# Tuning a helical minibinder against a BlaI-family regulator

The target is a BlaI/MecI/CopY family transcriptional regulator from Bacillota. The binding site lies mainly along the helices of its C-terminal half, where leucines, valines and methionines form a long hydrophobic surface bordered by charged residues.

Target sequence: MPVKDTLNPNEWIVMEALWAKFPTTLGETIDRIGSRASWNYKTYQSYMNVLEKKGYISSEKRGRDKFYSPAISREECIARESRAVLSKMQSDSVGLMITSMVREGDLSRSDRLELMNMLEKMLKEETENESDR

The binder has 89 residues, arranged as two long helices joined by a loop.

Starting binder: NKKKKKEKRIKRLKELIKAVDDLQAEVEFYLSQAEPLLYLIEEEEDSEESKELIKEIKEQIKKFEKHLKILMALQEKLEKMLERAKKEN

In silico complex, binder last:
């Protein structure tokens, strides 16, 4: 099942505990997390439910106990999360957004010119530094 | 007239300062996410896929750091322009 969304820092804590040993029970997972979190039992259960809904872990019953396992390897998860952040960074055109805010802003002509001259100089310096390499 | 022009200029500068602040926060947010992930990949990996991913993330971090410097300079410039506008007649 494909994973959804990205992991927040608390979800990473849980995933690290599951990658350390699986299949595992919630109780064993709580013990392994230890002092890295100070949640109540219901909060731990909620993270397991969220991670399962997101597709990061799976569970199965063995007798009276429920056992959890990661559905994605640690290496695969790090790569996936890294590609998600990279994709967002690549799709953002911060340089164009900076110039657009100044050019299309409701500014006086003189204020716009002053800011545009500064930005053009700074962006030109960036390009020249790369060319000089 | 003159007083109205001053008030309008101040409002416009404040609006731009806010937009710059928001973009700076967005850039800082992505850097705060990317840098820890880069550390984790470098710690874990030897594969060709990981090396390419490391290269691409490093390129984007460098690009965002440059843009962050521009945003910080723009913020400083705008604050000075705002102060001048407040002090002029």

All structures and binding outcomes here are computed, and none has been measured. Each variant is compared with the parent, the best design so far. Mutations are always in the binder.

## 1. Leu16Thr + Glu56Ala + Gln60Ser

Predicted affinity stays about the same, so the parent is kept. On the first helix, Thr16 loses leucine's contact with target Met101 and only grazes Leu107. On the second, Ala56 still meets target Leu86, while Ser60 keeps Met89 but lets go of Leu86 and Gln90. The lost packing has no evident net cost.

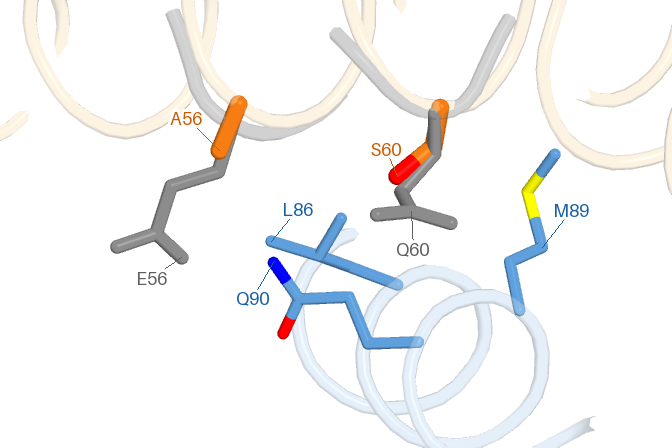
Gln60Ser and Glu56Ala, with old side chains gray, new ones orange, and target Leu86, Met89 and Gln90 blue. Throughout, dashed lines are the polar contacts of just the one model drawn; the discussion ignores those that don't recur across predictions.

## 2. Pro36Leu + Ile57Phe + Ile70Val

This variant is predicted to bind better and becomes the parent. Leu36, on the first helix, reaches target Trp12, where proline had no lasting contact. On the second helix, Phe57 keeps target Ser82 and Leu86 and adds Val85, while Val70 retains Ile98 and Met122. Extra hydrophobic burial is a plausible cause, and replacing proline may steady the helix, but the individual contributions cannot be separated.

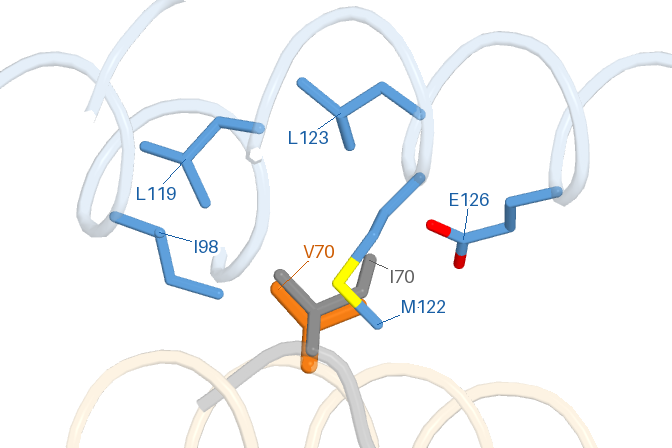
Ile70Val beside target Ile98, Leu119, Met122 and Leu123.

## 3. Glu49Pro + Met81Phe

The modelled interaction is essentially unchanged, and neither mutation is kept. Pro49 gives up a salt bridge to target Arg83. Further along the second helix, Phe81 lies against target Asp111, Glu114 and Leu115 just as methionine does, so the ring finds no new partner.

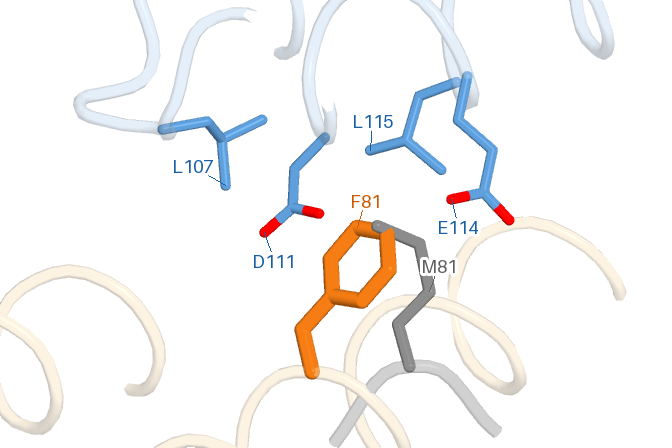
Met81Phe near target Leu107, Asp111, Glu114 and Leu115.

## 4. Arg9Asn + Gln60Met

By the score, this pair is level with the parent, which stays. Asn9 replaces a salt bridge to target Asp111 with a hydrogen bond, perhaps an adequate polar substitute. Met60 holds target Met89 and Gln90 but loses Leu86.

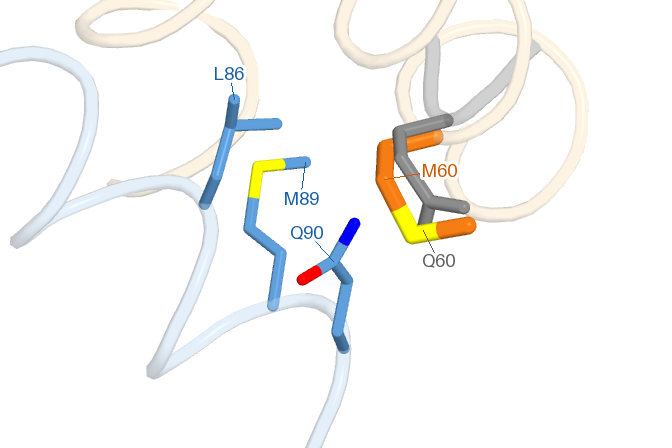
Gln60Met alongside target Leu86, Met89 and Gln90.

## 5. Arg12Val + Val70Ile + Leu78Phe

Predicted binding hardly moves, and the variant is set aside. Val12 still touches target Asp106 but cannot form arginine's salt bridge; binder Lys8 forms one instead, possibly compensating. Ile70 keeps target Ile98 and Met122, and Phe78, like the leucine it replaces, rests on target Leu115.

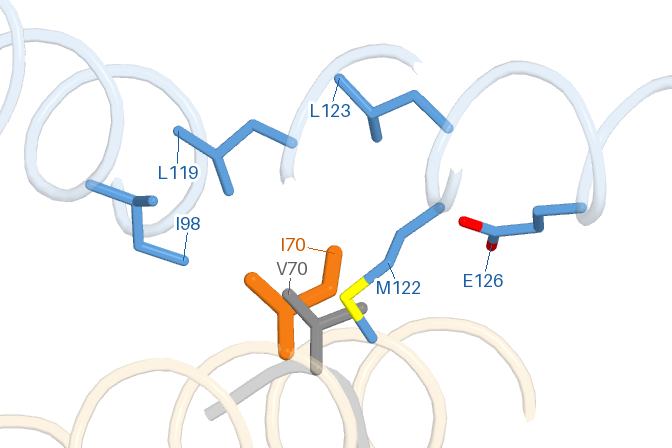
Val70Ile with target Ile98, Leu119, Met122 and Leu123.

## 6. Gln33Ser + His67Lys + Val70Met

This combination is predicted to bind about as well as the parent and is not adopted. Ser33 keeps target Val85 but loses a hydrogen bond to the backbone of Leu7. Lys67 trades histidine's packing on target Val94 and hydrogen bond to Glu126 for salt bridges to Asp92 and Glu126. Met70 retains target Met122 but leaves Ile98. The new charge pairs may simply offset the losses.

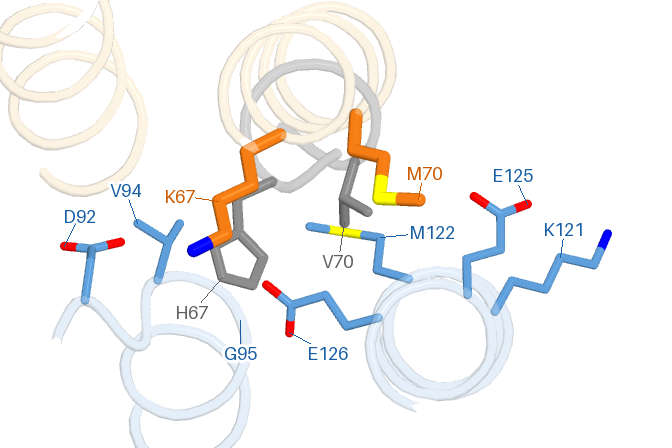
Val70Met and His67Lys near target Asp92, Val94, Met122 and Glu126.

## 7. Ala19Gln + Leu40Lys

Predicted affinity rises, and both first-helix mutations carry forward. Gln19 settles against target Met101, which alanine only brushed. Lys40 preserves leucine's contacts with target Trp12 and Ile78 and adds a salt bridge to Glu16, although it also sits near the positive Arg74. Lysine seems suited to this boundary, since its carbon chain can pack while its tip pairs with an acid. Either mutation, or both, could account for the gain.

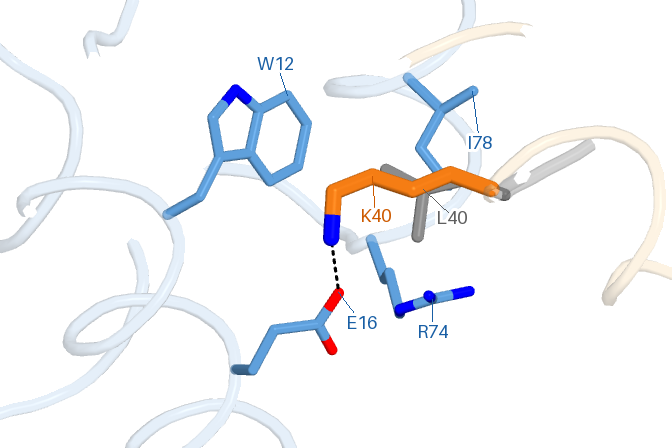
Leu40Lys among target Trp12, Glu16, Arg74 and Ile78.

## 8. Leu53Phe + Phe64Tyr + Lys66His

The score shows no real difference, so the parent stands. Phe53 extends leucine's contact with target Ser82 to Arg83 and Leu86. Tyr64 keeps target Met89 and Val94, and His66 keeps Glu126. Meanwhile binder Tyr30 and Gln33 lose target Met89 and Val85 respectively, which may cancel the added packing.

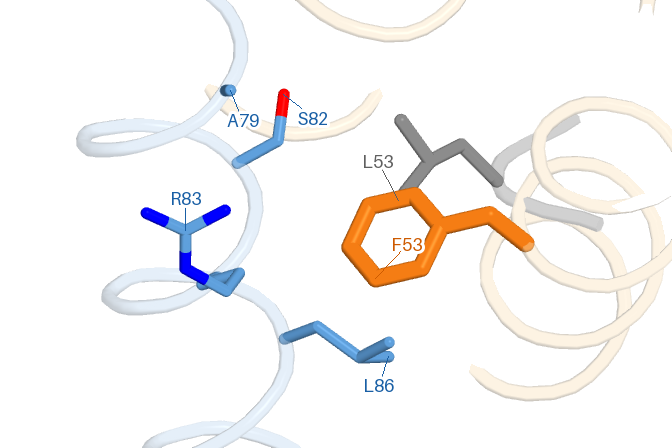
Leu53Phe beside target Ala79, Ser82, Arg83 and Leu86.

## 9. Leu37Gln + Lys40Trp + Ile41Ser

These mutations are predicted to weaken binding and are dropped. Gln37 gains a hydrogen bond to target Ser82 but loses Trp12. Trp40 lies on target Arg74 and Ile78, giving up Trp12 and the Glu16 salt bridge. Ser41, like isoleucine, makes only glancing contact. Binder Leu36 also parts from target Trp12, so uncovering that ring is a likely contributor, along with the lost charge pair.

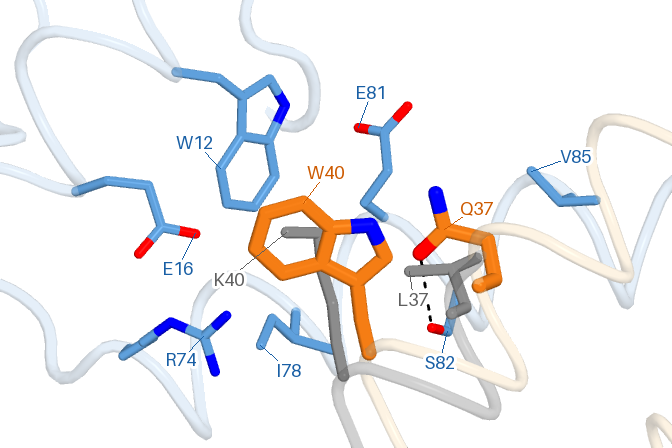
Leu37Gln and Lys40Trp with target Trp12, Glu16, Arg74, Ile78 and Ser82.

## 10. Arg12Ala + Ile41Asn + Glu44Leu

The modelled interaction gets stronger, making this the new parent. Ala12 loses the salt bridge to target Asp106 but nestles against Asp106 and Leu107. Asn41 hydrogen-bonds to target Ser82, which isoleucine scarcely reached. In the loop, Leu44 exchanges a salt bridge with target Arg74 for packing on Glu75 and Ile78. Exposed salt bridges compete with water and can be worth less than a close fit, which may explain the combined result.

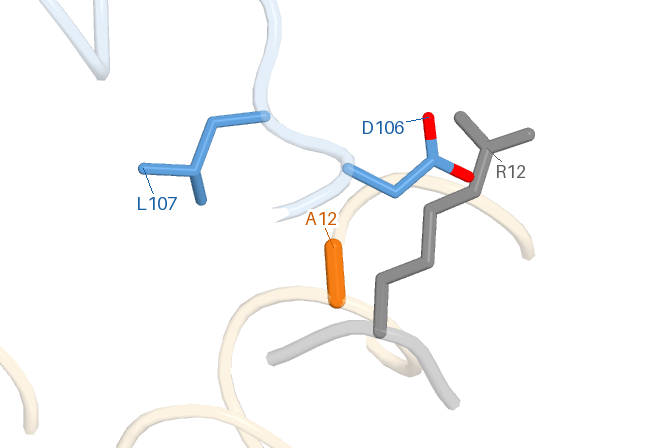
Arg12Ala next to target Asp106 and Leu107.

## 11. Leu23Ala + Lys66His

Predicted affinity holds steady, and the parent is retained. Ala23 still reaches target Met97 despite its smaller size. Where lysine only skims target Glu126 and Asn129, His66 rests on Glu126 and hydrogen-bonds to the backbone of Met122, with no net benefit in this pairing.

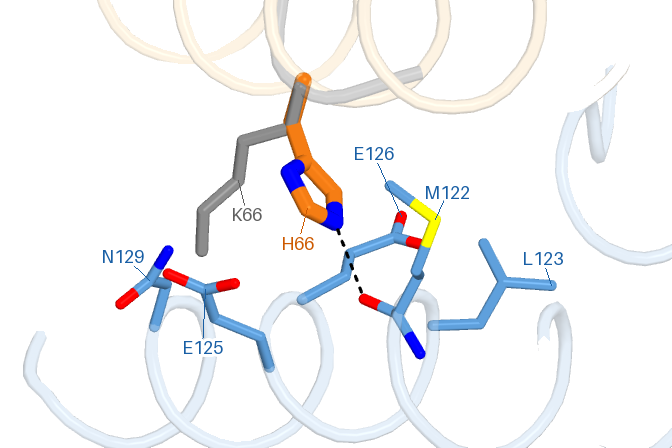
Lys66His near target Met122, Glu126 and Asn129.

## 12. Glu43Ile + Phe57Asp

This variant is predicted to bind far worse and is discarded. Ile43 loses the salt bridge to target Arg74, and Asp57 loses phenylalanine's packing on Ser82, Val85 and Leu86. Neither finds a stable partner, and the binder shifts on the target. Burying a carboxylate against hydrophobic residues is costly, so Phe57Asp is the likelier cause, though it is not tested alone.

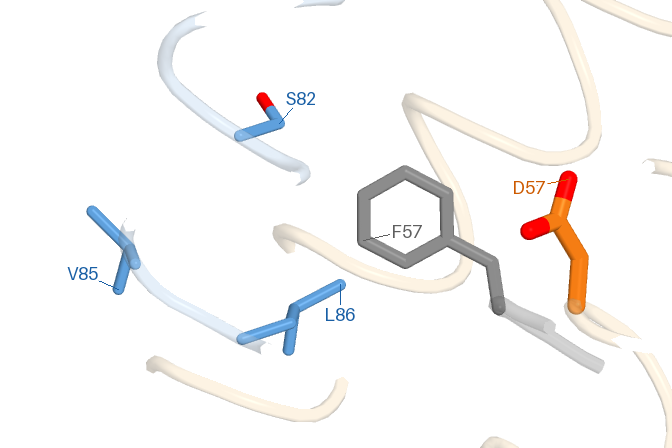
Phe57Asp with target Ser82, Val85 and Leu86.

## 13. Leu53Phe + Phe64Tyr

The pair roughly ties with the parent by the score and is left behind. Phe53 adds target Arg83 and Leu86 to Ala79 and Ser82, while Tyr64 preserves Met89 and Val94. Binder Gln60 loses target Leu86, suggesting that packing is mostly redistributed.

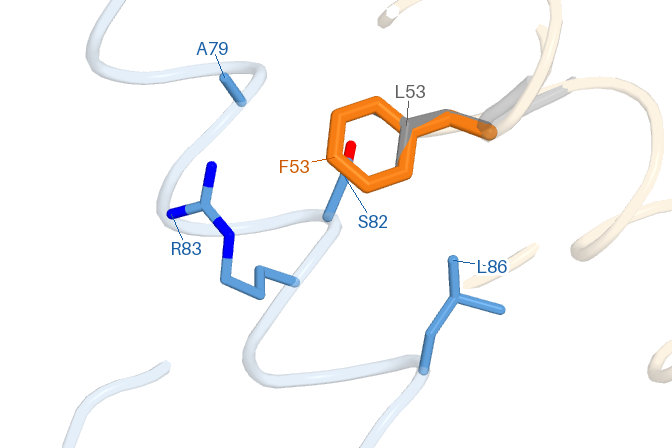
Leu53Phe shown with target Ala79, Ser82, Arg83 and Leu86.

## 14. Tyr39Gly + Glu56Ala + Phe64Tyr

Modelled binding is much the same, leaving the parent in place. Position 39 has no persistent target contact before or after. Ala56 keeps target Leu86 but drops a hydrogen bond to Gln90, which appears dispensable. Tyr64 covers target Met89 and Val94 as phenylalanine does.

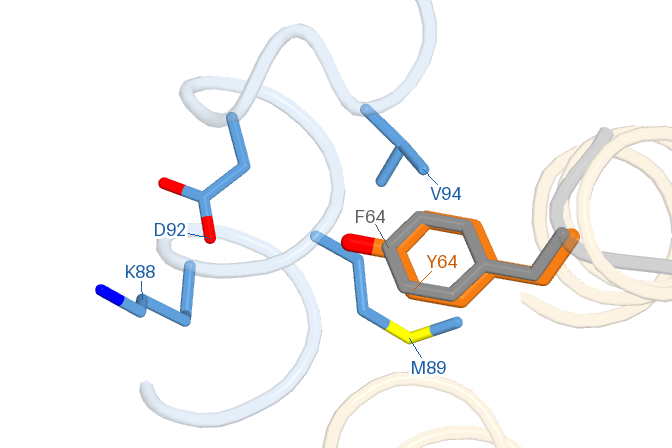
Phe64Tyr among target Lys88, Met89, Asp92 and Val94.

## 15. Glu56Ala + Phe64Tyr + Lys66His

No clear change in affinity is predicted, and nothing carries forward. Ala56 again loses the hydrogen bond to target Gln90, while His66 gains one to the Met122 backbone and leans on Glu126. Tyr64 keeps the same partners, its hydroxyl adding no bond to the target.

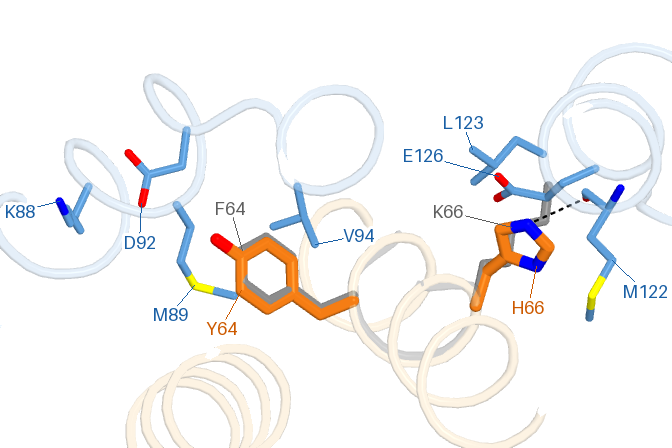
Phe64Tyr and Lys66His beside target Met89, Val94, Met122 and Glu126.

## 16. Leu23Ala + Leu53Phe + His67Tyr

This variant is neither superior nor inferior by the score, so the parent remains. Ala23 keeps target Met97, and Phe53 again adds Arg83 and Leu86. Tyr67 holds target Val94 and gains Gly95 and Ile98, but forfeits histidine's hydrogen bond to Glu126. Binder Val27 and Glu56 also lose target Val94 and Gln90 respectively, so gains and losses may balance.

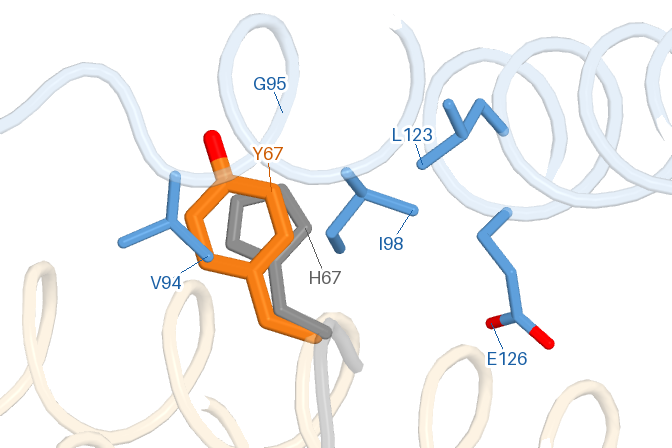
His67Tyr near target Val94, Gly95, Ile98 and Glu126.

## 17. Phe64Tyr + Lys66His

Predicted binding is comparable to the parent's, and the pair is not kept. Tyr64 stays on target Met89 and Val94. His66 again replaces lysine's faint contacts with packing on target Glu126 and a backbone hydrogen bond to Met122. The contacts do not explain why this brings no gain.

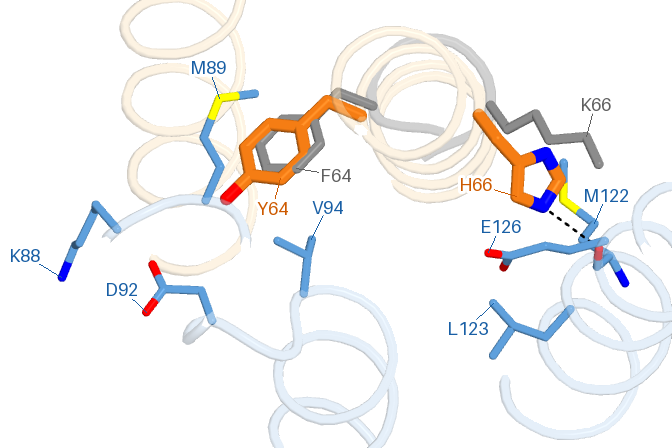
Phe64Tyr and Lys66His with target Met89, Val94, Met122 and Glu126.

## What this target wants from a binder

The best design is variant 10, which is predicted to bind far better than the start and has a confidently modelled interface. It carries Arg12Ala + Ala19Gln + Pro36Leu + Leu40Lys + Ile41Asn + Glu44Leu + Ile57Phe + Ile70Val.

Final binder: NKKKKKEKRIKALKELIKQVDDLQAEVEFYLSQAELLLYKNEELEDSEESKELIKEFKEQIKKFEKHLKVLMALQEKLEKMLERAKKEN

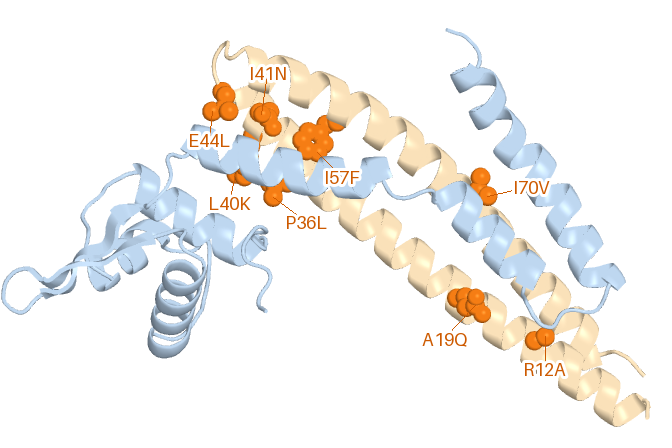
The final complex, with the target pale blue, the binder pale orange and side chains changed from the start as orange spheres.

The predictions favor a long hydrophobic face. Binder Phe57 covers target Val85 and Leu86, an aromatic ring at 64 covers Met89 and Val94, and nonpolar residues at 70, 71, 74 and 78 follow target Ile98, Met122, Leu119 and Leu115.

Every predicted improvement includes a change late in the first helix or in the loop, though always alongside mutations elsewhere. The favored arrangement has leucines at 36 and 37 on target Trp12, lysine at 40 reaching Glu16, asparagine at 41 bonding to Ser82, and leucine at 44 on Ile78. A small residue at 12 and glutamine at 19, against target Met101, accompany these gains.

Larger rings at 53, 78 and 81 and new polar contacts at 66 and 67 bring no predicted advantage in the combinations tried. The predictions argue against changes that uncover target Trp12 and break the Glu16 pairing, and most strongly against an acid at binder position 57 combined with the loss of Glu43.